# An antibody interface with the copper chaperone PCu(A)C

The target was the copper chaperone PCu(A)C from Stappiaceae: MQAEAVGIVVSNAVSPAVAPGIKTAAVYFTLANNSGSDADLVAVQSPAFAMAHFHKTAMADGLMTMEPVAQLSIPQGESVSFAPGSLHVMLMGAKKRFEAGDRFMLTLQFGTGTTLEVPVDVVKPGDMSGGSHDHSSMKMN

The starting antibody Fv, numbered sequentially along each chain, was: VH: QVQLVQSGAEVKKPGASVKVSCKAFGYNFTIHVIHWVRQAPGQGLEWVGWIIPSTGKTRYAQKFQGRVTMTRDTSISTAYMELSRLRSDDTAVYYCARGGYNKGAAFDSWGQGTMVTVSS VL: DIQMTQSPSSVSASVGDRVTIACQASQYINNELNWYQQRPGKAPQLLIYKASSLQSGVPSRFSGSGSGTDFTLTINSLQPEDFATYYCQQGRKTPLTFGGGTKLEIK

This is the structural model for those sequences.
Amino acid sequence: MQAEAVGIVVSNAVSPAVAPGIKTAAVYFTLANNSGSDADLVAVQSPAFAMAHFHKTAMADGLMTMEPVAQLSIPQGESVSFAPGSLHVMLMGAKKRFEAGDRFMLTLQFGTGTTLEVPVDVVKPGDMSGGSHDHSSMKMN
Amino acid sequence: QVQLVQSGAEVKKPGASVKVSCKAFGYNFTIHVIHWVRQAPGQGLEWVGWIIPSTGKTRYAQKFQGRVTMTRDTSISTAYMELSRLRSDDTAVYYCARGGYNKGAAFDSWGQGTMVTVSS
Amino acid sequence: DIQMTQSPSSVSASVGDRVTIACQASQYINNELNWYQQRPGKAPQLLIYKASSLQSGVPSRFSGSGSGTDFTLTINSLQPEDFATYYCQQGRKTPLTFGGGTKLEIK
Repeated sequence: MQAEAVGIVVSNAVSPAVAPGIKTAAVYFTLANNSGSDADLVAVQSPAFAMAHFHKTAMADGLMTMEPVAQLSIPQGESVSFAPGSLHVMLMGAKKRFEAGDRFMLTLQFGTGTTLEVPVDVVKPGDMSGGSHDHSSMKMN
Repeated sequence: QVQLVQSGAEVKKPGASVKVSCKAFGYNFTIHVIHWVRQAPGQGLEWVGWIIPSTGKTRYAQKFQGRVTMTRDTSISTAYMELSRLRSDDTAVYYCARGGYNKGAAFDSWGQGTMVTVSS
Repeated sequence: DIQMTQSPSSVSASVGDRVTIACQASQYINNELNWYQQRPGKAPQLLIYKASSLQSGVPSRFSGSGSGTDFTLTINSLQPEDFATYYCQQGRKTPLTFGGGTKLEIK
């Protein structure tokens, strides 16, 4: 419990590799707000993709649906998990094929106009623990 | 080289509108926030608001709400700020500025400024 | 809104001097404090972000310190190009706000 109390920390950012020809990808991570005030995550993108959106999984009468999320409020002292079956980033229009072991950058934008750059590890489908631990922390600002 | 190039000086009458442009060079326009900041002659700096180029989402300082509109055209890497119902106290240099990566809400590159003069 | 108070409003100094500029926030802003230099007729330029981090290309004679509400910009061994106006800016909460500026003049 060291530097994480100072700001926004993103950890365990991973993206499951997709089949050849598929240009979409999902990204999962944990976002912890240690900044000392409430934060709102208002936009996401990646230079490696044409578009990016937040989605959440919703259940309606036993059916899973994917709902777009325009922004996400993260109260001071709380964490939000982007995980399969809950929240994720959907990336579309990949500019190159990504395989397990590759890395690309994700950009998160917050209500103050703060931009946070997050490295994302591409992993084998079904291996959501990733190959590296050292990419886990990214301070806001 | 990151560079923000703004449109030229404007002279306007009270009640008119002005639209200032800010063209970005040397980086991916869609992944940085663009802020607008103004400075009245001999005065300090005042934040007007920001726009997120990828989504078009905006946030304005309350005193400009209802009078300012920020837009962008990502196909030409250009942001715009329009201020309506101009008053003499809107006379200022208007800057666009880029939000930096991992620098909090710091503005790491600035346009050269656009002088807007509002006079009868 | 968070009010930013700079002191002094102006200072006269000689080349080679050490100058300290203070900035105080009206409420806690952690380390979300940035410093800019503005030469006459020019746009501001970022010097320091997040209280103490030096922007790329800025000489090491500039340093920033502080957290919470009280912040300091220090210029060691003043150079002729350092005579300008300096602004602090808080990044914690919108509206983002600036200090009133400190004009540094040649003695």

Every structure and binding outcome described here was computed rather than measured.

## The heavy-chain loops CDR-H2 and CDR-H3

Trial 1 made the edit heavy S54L in the starting design, which served as the first reference, meaning the best design so far. Heavy Ser54, in CDR-H2, hydrogen-bonded to target Gln45. With S54L in place, the target was predicted to be engaged worse than by the reference, and the edit was dropped. Leucine rested against Gln45, but its side chain could not hydrogen-bond to the amide, a plausible cost. Heavy Asn102 also lost its packing against target Glu117.

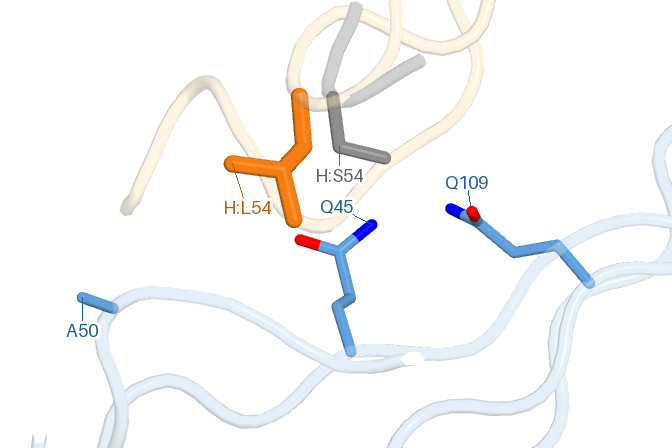
Heavy S54L near target Gln45 and Gln109, with the old side chain gray, the new one orange and target residues blue. Here and below, any dashes link polar atoms that lie close in one sampled model; the text follows the consensus of the predictions, so the two can differ.

Trial 2 introduced heavy Y101T in CDR-H3, where the tyrosine lay against target Thr115 and Glu117. Once it was introduced, the antibody became a far tighter predicted binder and the new reference. Threonine touched the same residues, so the contacts did not explain the gain. A small polar side chain may have fitted this polar strand more easily than a bulky ring.

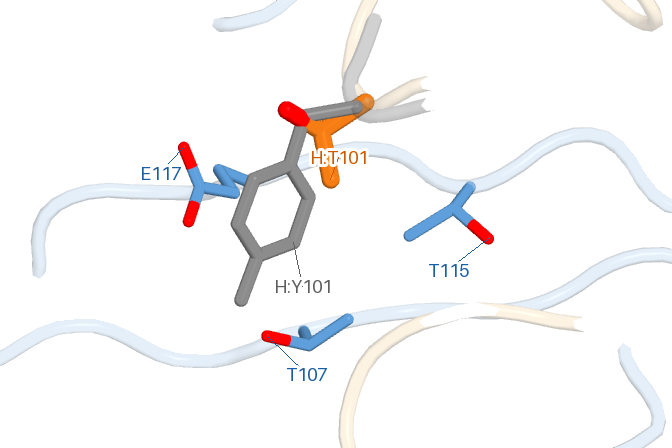
Heavy Y101T near target Thr107, Thr115 and Glu117.

## Around target Val6 and Ala43

Trial 3 tested light N30S in CDR-L1, where the asparagine grazed target Val6 and Ser35. Under this variant, the modelled interaction was essentially unaffected, and the reference stayed. Serine brushed only Val6, suggesting that the faint contact with Ser35 had contributed little.

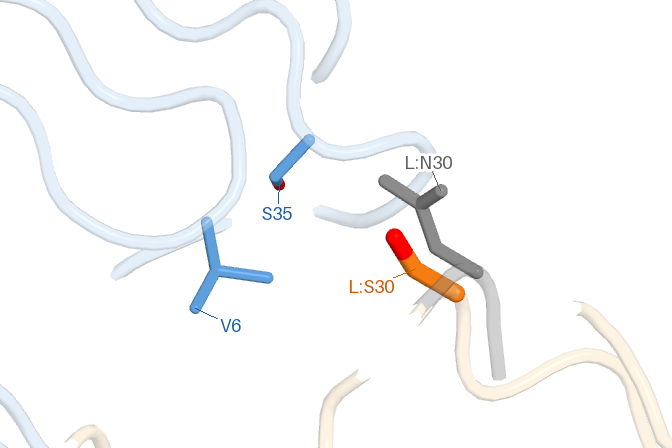
Light N30S near target Val6 and Ser35.

Trial 4 made heavy I52L in CDR-H2, where the isoleucine sat against target Ala43 and Gln109. With leucine in place, predicted engagement was worse, and isoleucine was retained. Leucine kept Gln109 but lost Ala43. Packing also disappeared between heavy Val33 and target Gln109, heavy Arg59 and target Gly111, and heavy Thr101 and target Thr115. Since the two side chains are isomers, the position of the branch probably mattered for seating the neighbouring loops.

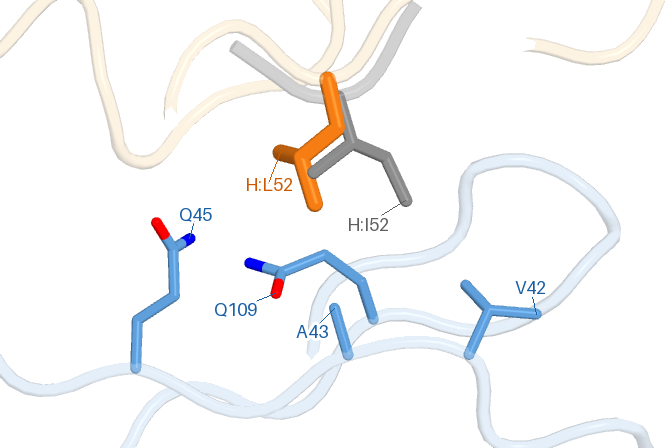
Heavy I52L near target Val42, Ala43, Gln45 and Gln109.

Trial 5 reversed a charge in CDR-L1 with light E32K. The glutamate had leaned on target Val6. Once lysine was introduced, the antibody became a far weaker predicted binder, and the edit was discarded. Lysine found no lasting partner on the target. The hydrogen bond to the backbone of target Ser35 passed from light Arg92 to light Asn30, and Arg92 settled against target Ser37. Charge may have mattered, but the glutamate had formed no salt bridge with the target, so the size of the loss remained unexplained.

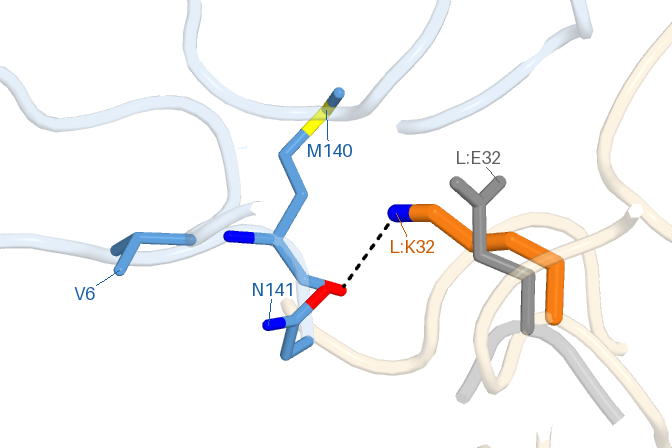
Light E32K with target Val6, Met140 and Asn141.

## The target turn from Gln109 to Thr114

Trial 6 combined heavy H32Y and V33L in CDR-H1. Heavy His32 only skimmed target Gln109, while heavy Val33 packed against target Gln109 and Gly113. Under this pair, interaction was predicted to be disfavoured, and neither edit was kept. The new residues made similar contacts, but heavy Thr30 lost its backbone hydrogen bond to target Gln45, and heavy Trp50 lost its packing against Gly113. Added bulk may have displaced these neighbours, although neither edit could be singled out.

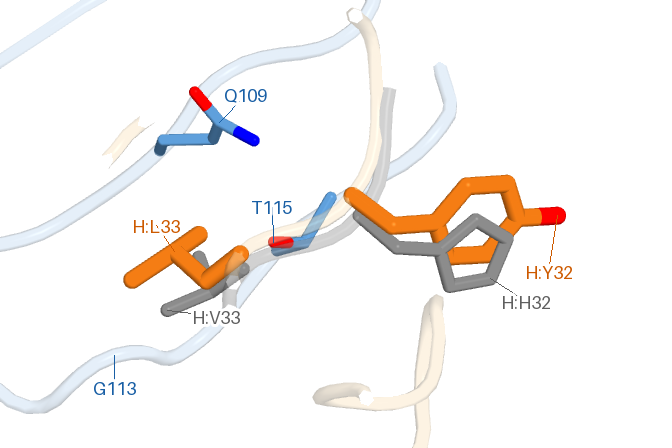
Heavy H32Y and V33L near target Gln109, Gly113 and Thr115.

Trial 7 paired heavy A105W in CDR-H3 with light G91Q in CDR-L3. Both original residues lightly touched target Thr112, and the alanine also grazed target Thr114. With both edits in place, the target was predicted to be engaged far worse, and the reference stood. The variant could not be placed reliably on the target, so its contacts were unknown. One or both larger side chains may have crowded the space that received the turn.

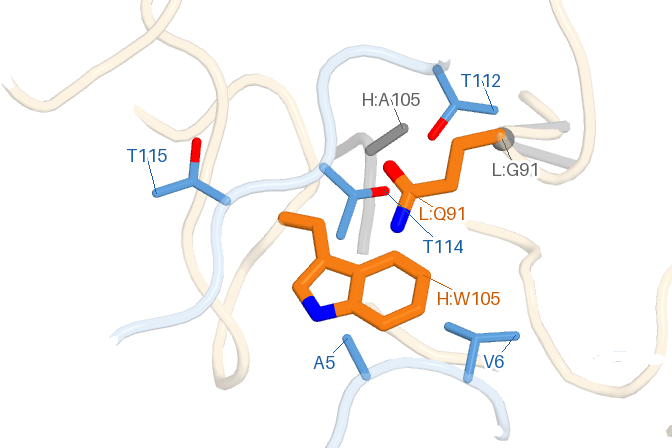
Heavy A105W and light G91Q, laid onto the reference pose, near target Val6, Thr112 and Thr114.

Trial 8 made heavy I31L in CDR-H1, where the isoleucine's backbone hydrogen-bonded to target Gln109. Once leucine was introduced, predicted binding was neither tighter nor weaker, and the reference was unchanged. The bond survived and leucine reached target Pro47, while heavy Thr101 lost its packing against target Thr115. A position that bonded through its backbone could presumably tolerate a similar side chain.

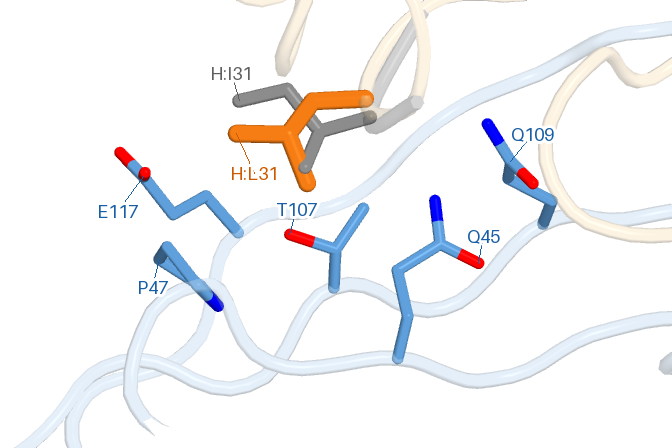
Heavy I31L near target Gln45, Pro47 and Gln109.

Trial 9 tested heavy R59W in CDR-H2. The arginine formed a salt bridge with target Asp40, lay against target Gly111 and hydrogen-bonded to that glycine's backbone. Under R59W, the computed interaction was disfavoured, so arginine stayed. Tryptophan made no persistent contact with the target. Its rigid, neutral ring apparently could not replace a long, charged side chain that reached both a carboxylate and a backbone carbonyl.

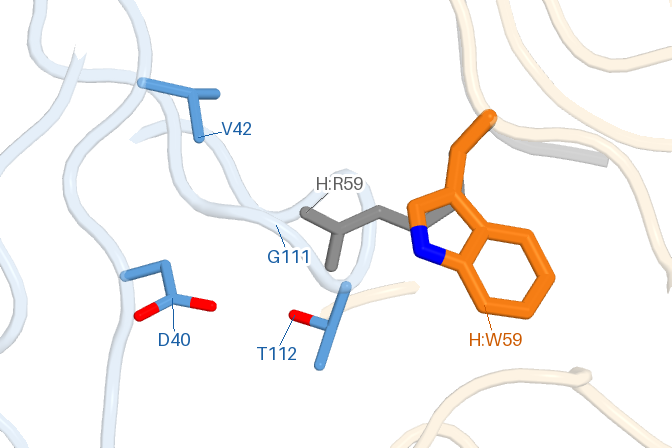
Heavy R59W near target Asp40, Val42 and Gly111.

## The target loop from Asn34 to Ser37

Trial 10 combined light N31S in CDR-L1 with light R92N in CDR-L3. Light Asn31 brushed target Val6, while light Arg92 hydrogen-bonded to the backbones of target Ser35 and Gly36 and rested on Gly36. With these edits in place, the target was predicted to be engaged better, and the variant became the reference.

Light Ser31 still only brushed Val6. Light Asn92 kept the Ser35 bond and exchanged the Gly36 contacts for a hydrogen bond to target Ser37. Light Tyr28 now lay against Gly36, and light Asn30 bonded to the backbone of target Asn34. The shorter side chain at light 92 may have let CDR-L1 approach this loop, but neither edit was tested alone.

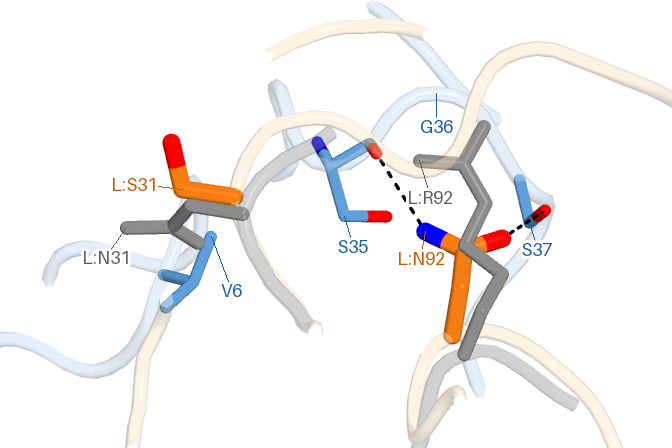
Light N31S and R92N near target Val6, Ser35, Gly36 and Ser37.

Trial 11 paired heavy V33G with light N92Y. The valine contacted target Gln109 and Gly113, and the asparagine bonded to target Ser35 and Ser37. Once the pair was introduced, the antibody became a far weaker predicted binder, and both edits were dropped. Glycine merely grazed target Gln109 and Thr115, while tyrosine lay on target Gly36 and bonded to its backbone. The contacts just gained by light Tyr28 and Asn30 vanished, though heavy Ile52 picked up target Val42. A gap at heavy 33, renewed bulk at light 92, or both could have been responsible.

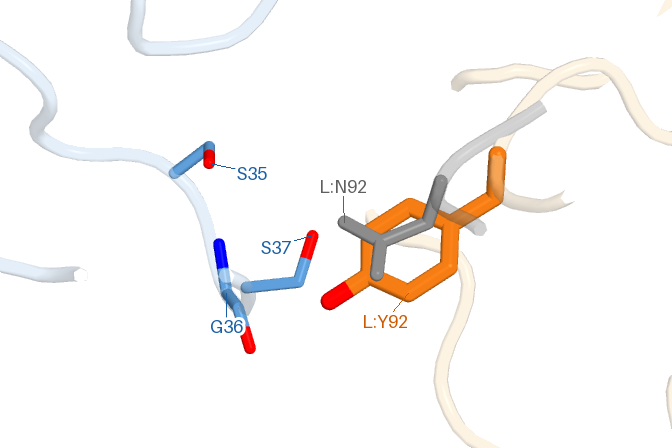
Light N92Y near target Ser35, Gly36 and Ser37.

## The target strands and the light-chain flank

Trial 12 brought heavy S54L together with light K50I in CDR-L2. The serine hydrogen-bonded to target Gln45, and the lysine lay against target Val6. Under this variant, predicted interaction was about the same, and the reference was kept. Leucine again replaced the bond with packing, isoleucine maintained the Val6 contact, and heavy Val33 lost its packing against target Gln109. A hydrophobic partner for Val6 may have offset the cost of S54L seen in trial 1, although the reference had also changed since then.

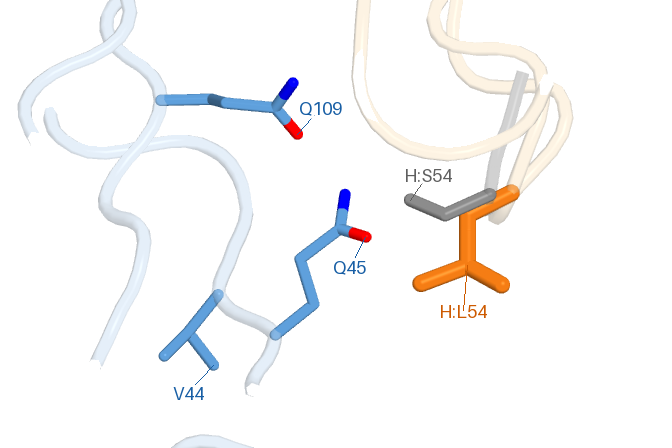
Heavy S54L near target Val44, Gln45 and Gln109.

Trial 13 made heavy W50L in CDR-H2 and light I29P in CDR-L1. The tryptophan covered target Gly111 and Gly113 and hydrogen-bonded to the Gly111 backbone, whereas the isoleucine had no stable target contact. With the pair in place, modelled engagement was worse, and neither edit was adopted.

Leucine only skimmed the turn, and proline gained no steady contact. Heavy Arg59 lost its hold on Gly111, as did heavy Val33 on target Gln109, though new hydrogen bonds joined heavy Thr30 to target Gln45 and the light Asn92 backbone to target Ser37. Glycines leave the backbone exposed to a flat ring, so losing the indole was a likely cost, but proline could also have distorted CDR-L1.

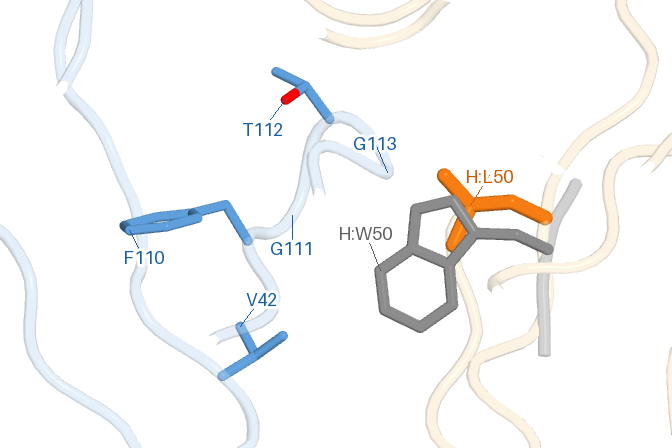
Heavy W50L near target Gly111, Thr112 and Gly113.

Trial 14 combined heavy V33T with light E32D. The valine sat against target Gln109 and Gly113, and the glutamate against target Val6. Once both were introduced, predicted binding became neither tighter nor weaker, and the reference remained. Threonine gave up Gln109 but stayed on Gly113 and hydrogen-bonded to its backbone, while aspartate kept Val6. Preserving the branched shape at one site and the negative charge at the other probably made the pair tolerable.

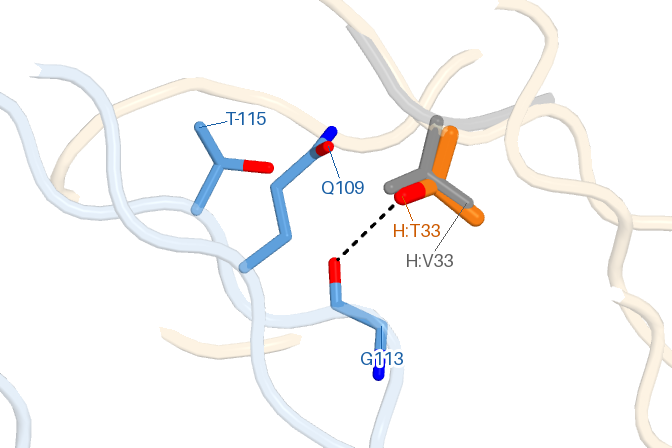
Heavy V33T near target Gln109, Gly113 and Thr115.

Trial 15 tested heavy G104N in CDR-H3 with light K93S in CDR-L3. The glycine made glancing contact with target Thr114 and Thr115, as did the lysine with target Ser37 and Thr112. Under this variant, interaction was predicted to be disfavoured, and it was set aside. Serine kept the lysine's faint contacts. Heavy Asn104 and Ala105 formed backbone hydrogen bonds to Thr114, light Ser31 settled on target Val6, and light Asn92 switched its bond from the backbone of target Ser35 to that of Gly36. These contacts did not explain the loss, though replacing a flexible glycine may have strained CDR-H3.

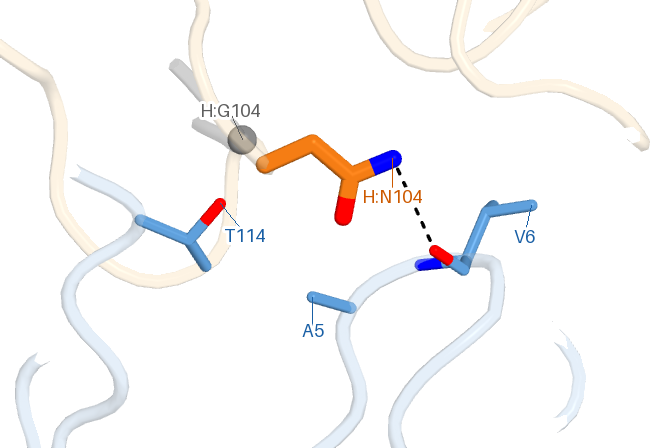
Heavy G104N near target Ala5, Val6 and Thr114.

Trial 16 paired heavy W50A with light E32M. The tryptophan lay across target Gly111 and Gly113, bonding to the former, and the glutamate met target Val6. With both edits in place, the target was predicted to be engaged far worse, and the reference stayed. No dependable bound arrangement emerged. Loss of either the ring or the acidic group would be consistent with earlier trials, but their effects could not be separated.

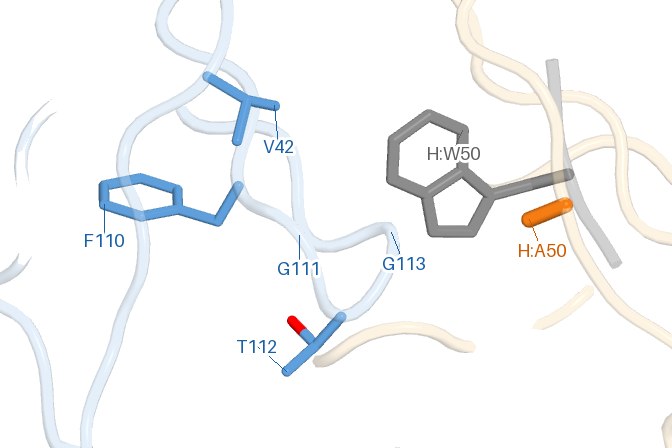
Heavy W50A near target Gly111, Thr112 and Gly113.

## The whole interface

The best design came from trial 10 and carried heavy Y101T, light N31S and light R92N. It was predicted to bind far better than the starting design, with a confidently modelled interface.

Its sequence was: VH: QVQLVQSGAEVKKPGASVKVSCKAFGYNFTIHVIHWVRQAPGQGLEWVGWIIPSTGKTRYAQKFQGRVTMTRDTSISTAYMELSRLRSDDTAVYYCARGGTNKGAAFDSWGQGTMVTVSS VL: DIQMTQSPSSVSASVGDRVTIACQASQYINSELNWYQQRPGKAPQLLIYKASSLQSGVPSRFSGSGSGTDFTLTINSLQPEDFATYYCQQGNKTPLTFGGGTKLEIK

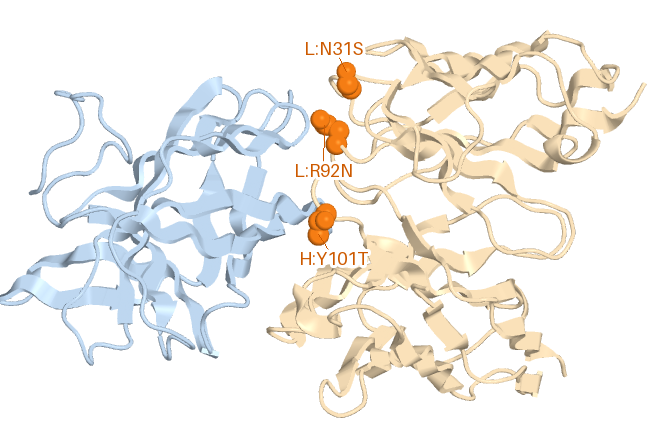
The final complex, with the target pale blue, the binder pale orange and the side chains that differ from the start as orange spheres.

The predictions favoured a heavy chain that held the target's Gly111 to Gly113 turn and the nearby strands. This meant tryptophan at heavy 50 over the glycines, arginine at heavy 59 for target Asp40, isoleucine at heavy 52 against target Ala43, and a small branched residue, valine or threonine, at heavy 33. Threonine in place of tyrosine at heavy 101 gave the clearest gain, and serine at heavy 54 was preferred to leucine when compared alone. Heavy Thr30, Lys57 and Asn102 supplied further hydrogen bonds but were never varied.

On the light chain, the predictions favoured an acidic residue at 32 beside target Val6, and asparagine at 92 facing the target's Ser35 to Ser37 loop, together with serine at light 31. They disfavoured lysine at light 32, leucine at heavy 52 and tryptophan at heavy 59. On the less certain evidence of paired edits, they also argued against removing the ring at heavy 50, changing the size of heavy 33, placing tyrosine at light 92, and enlarging the small residues at heavy 104, heavy 105 and light 91.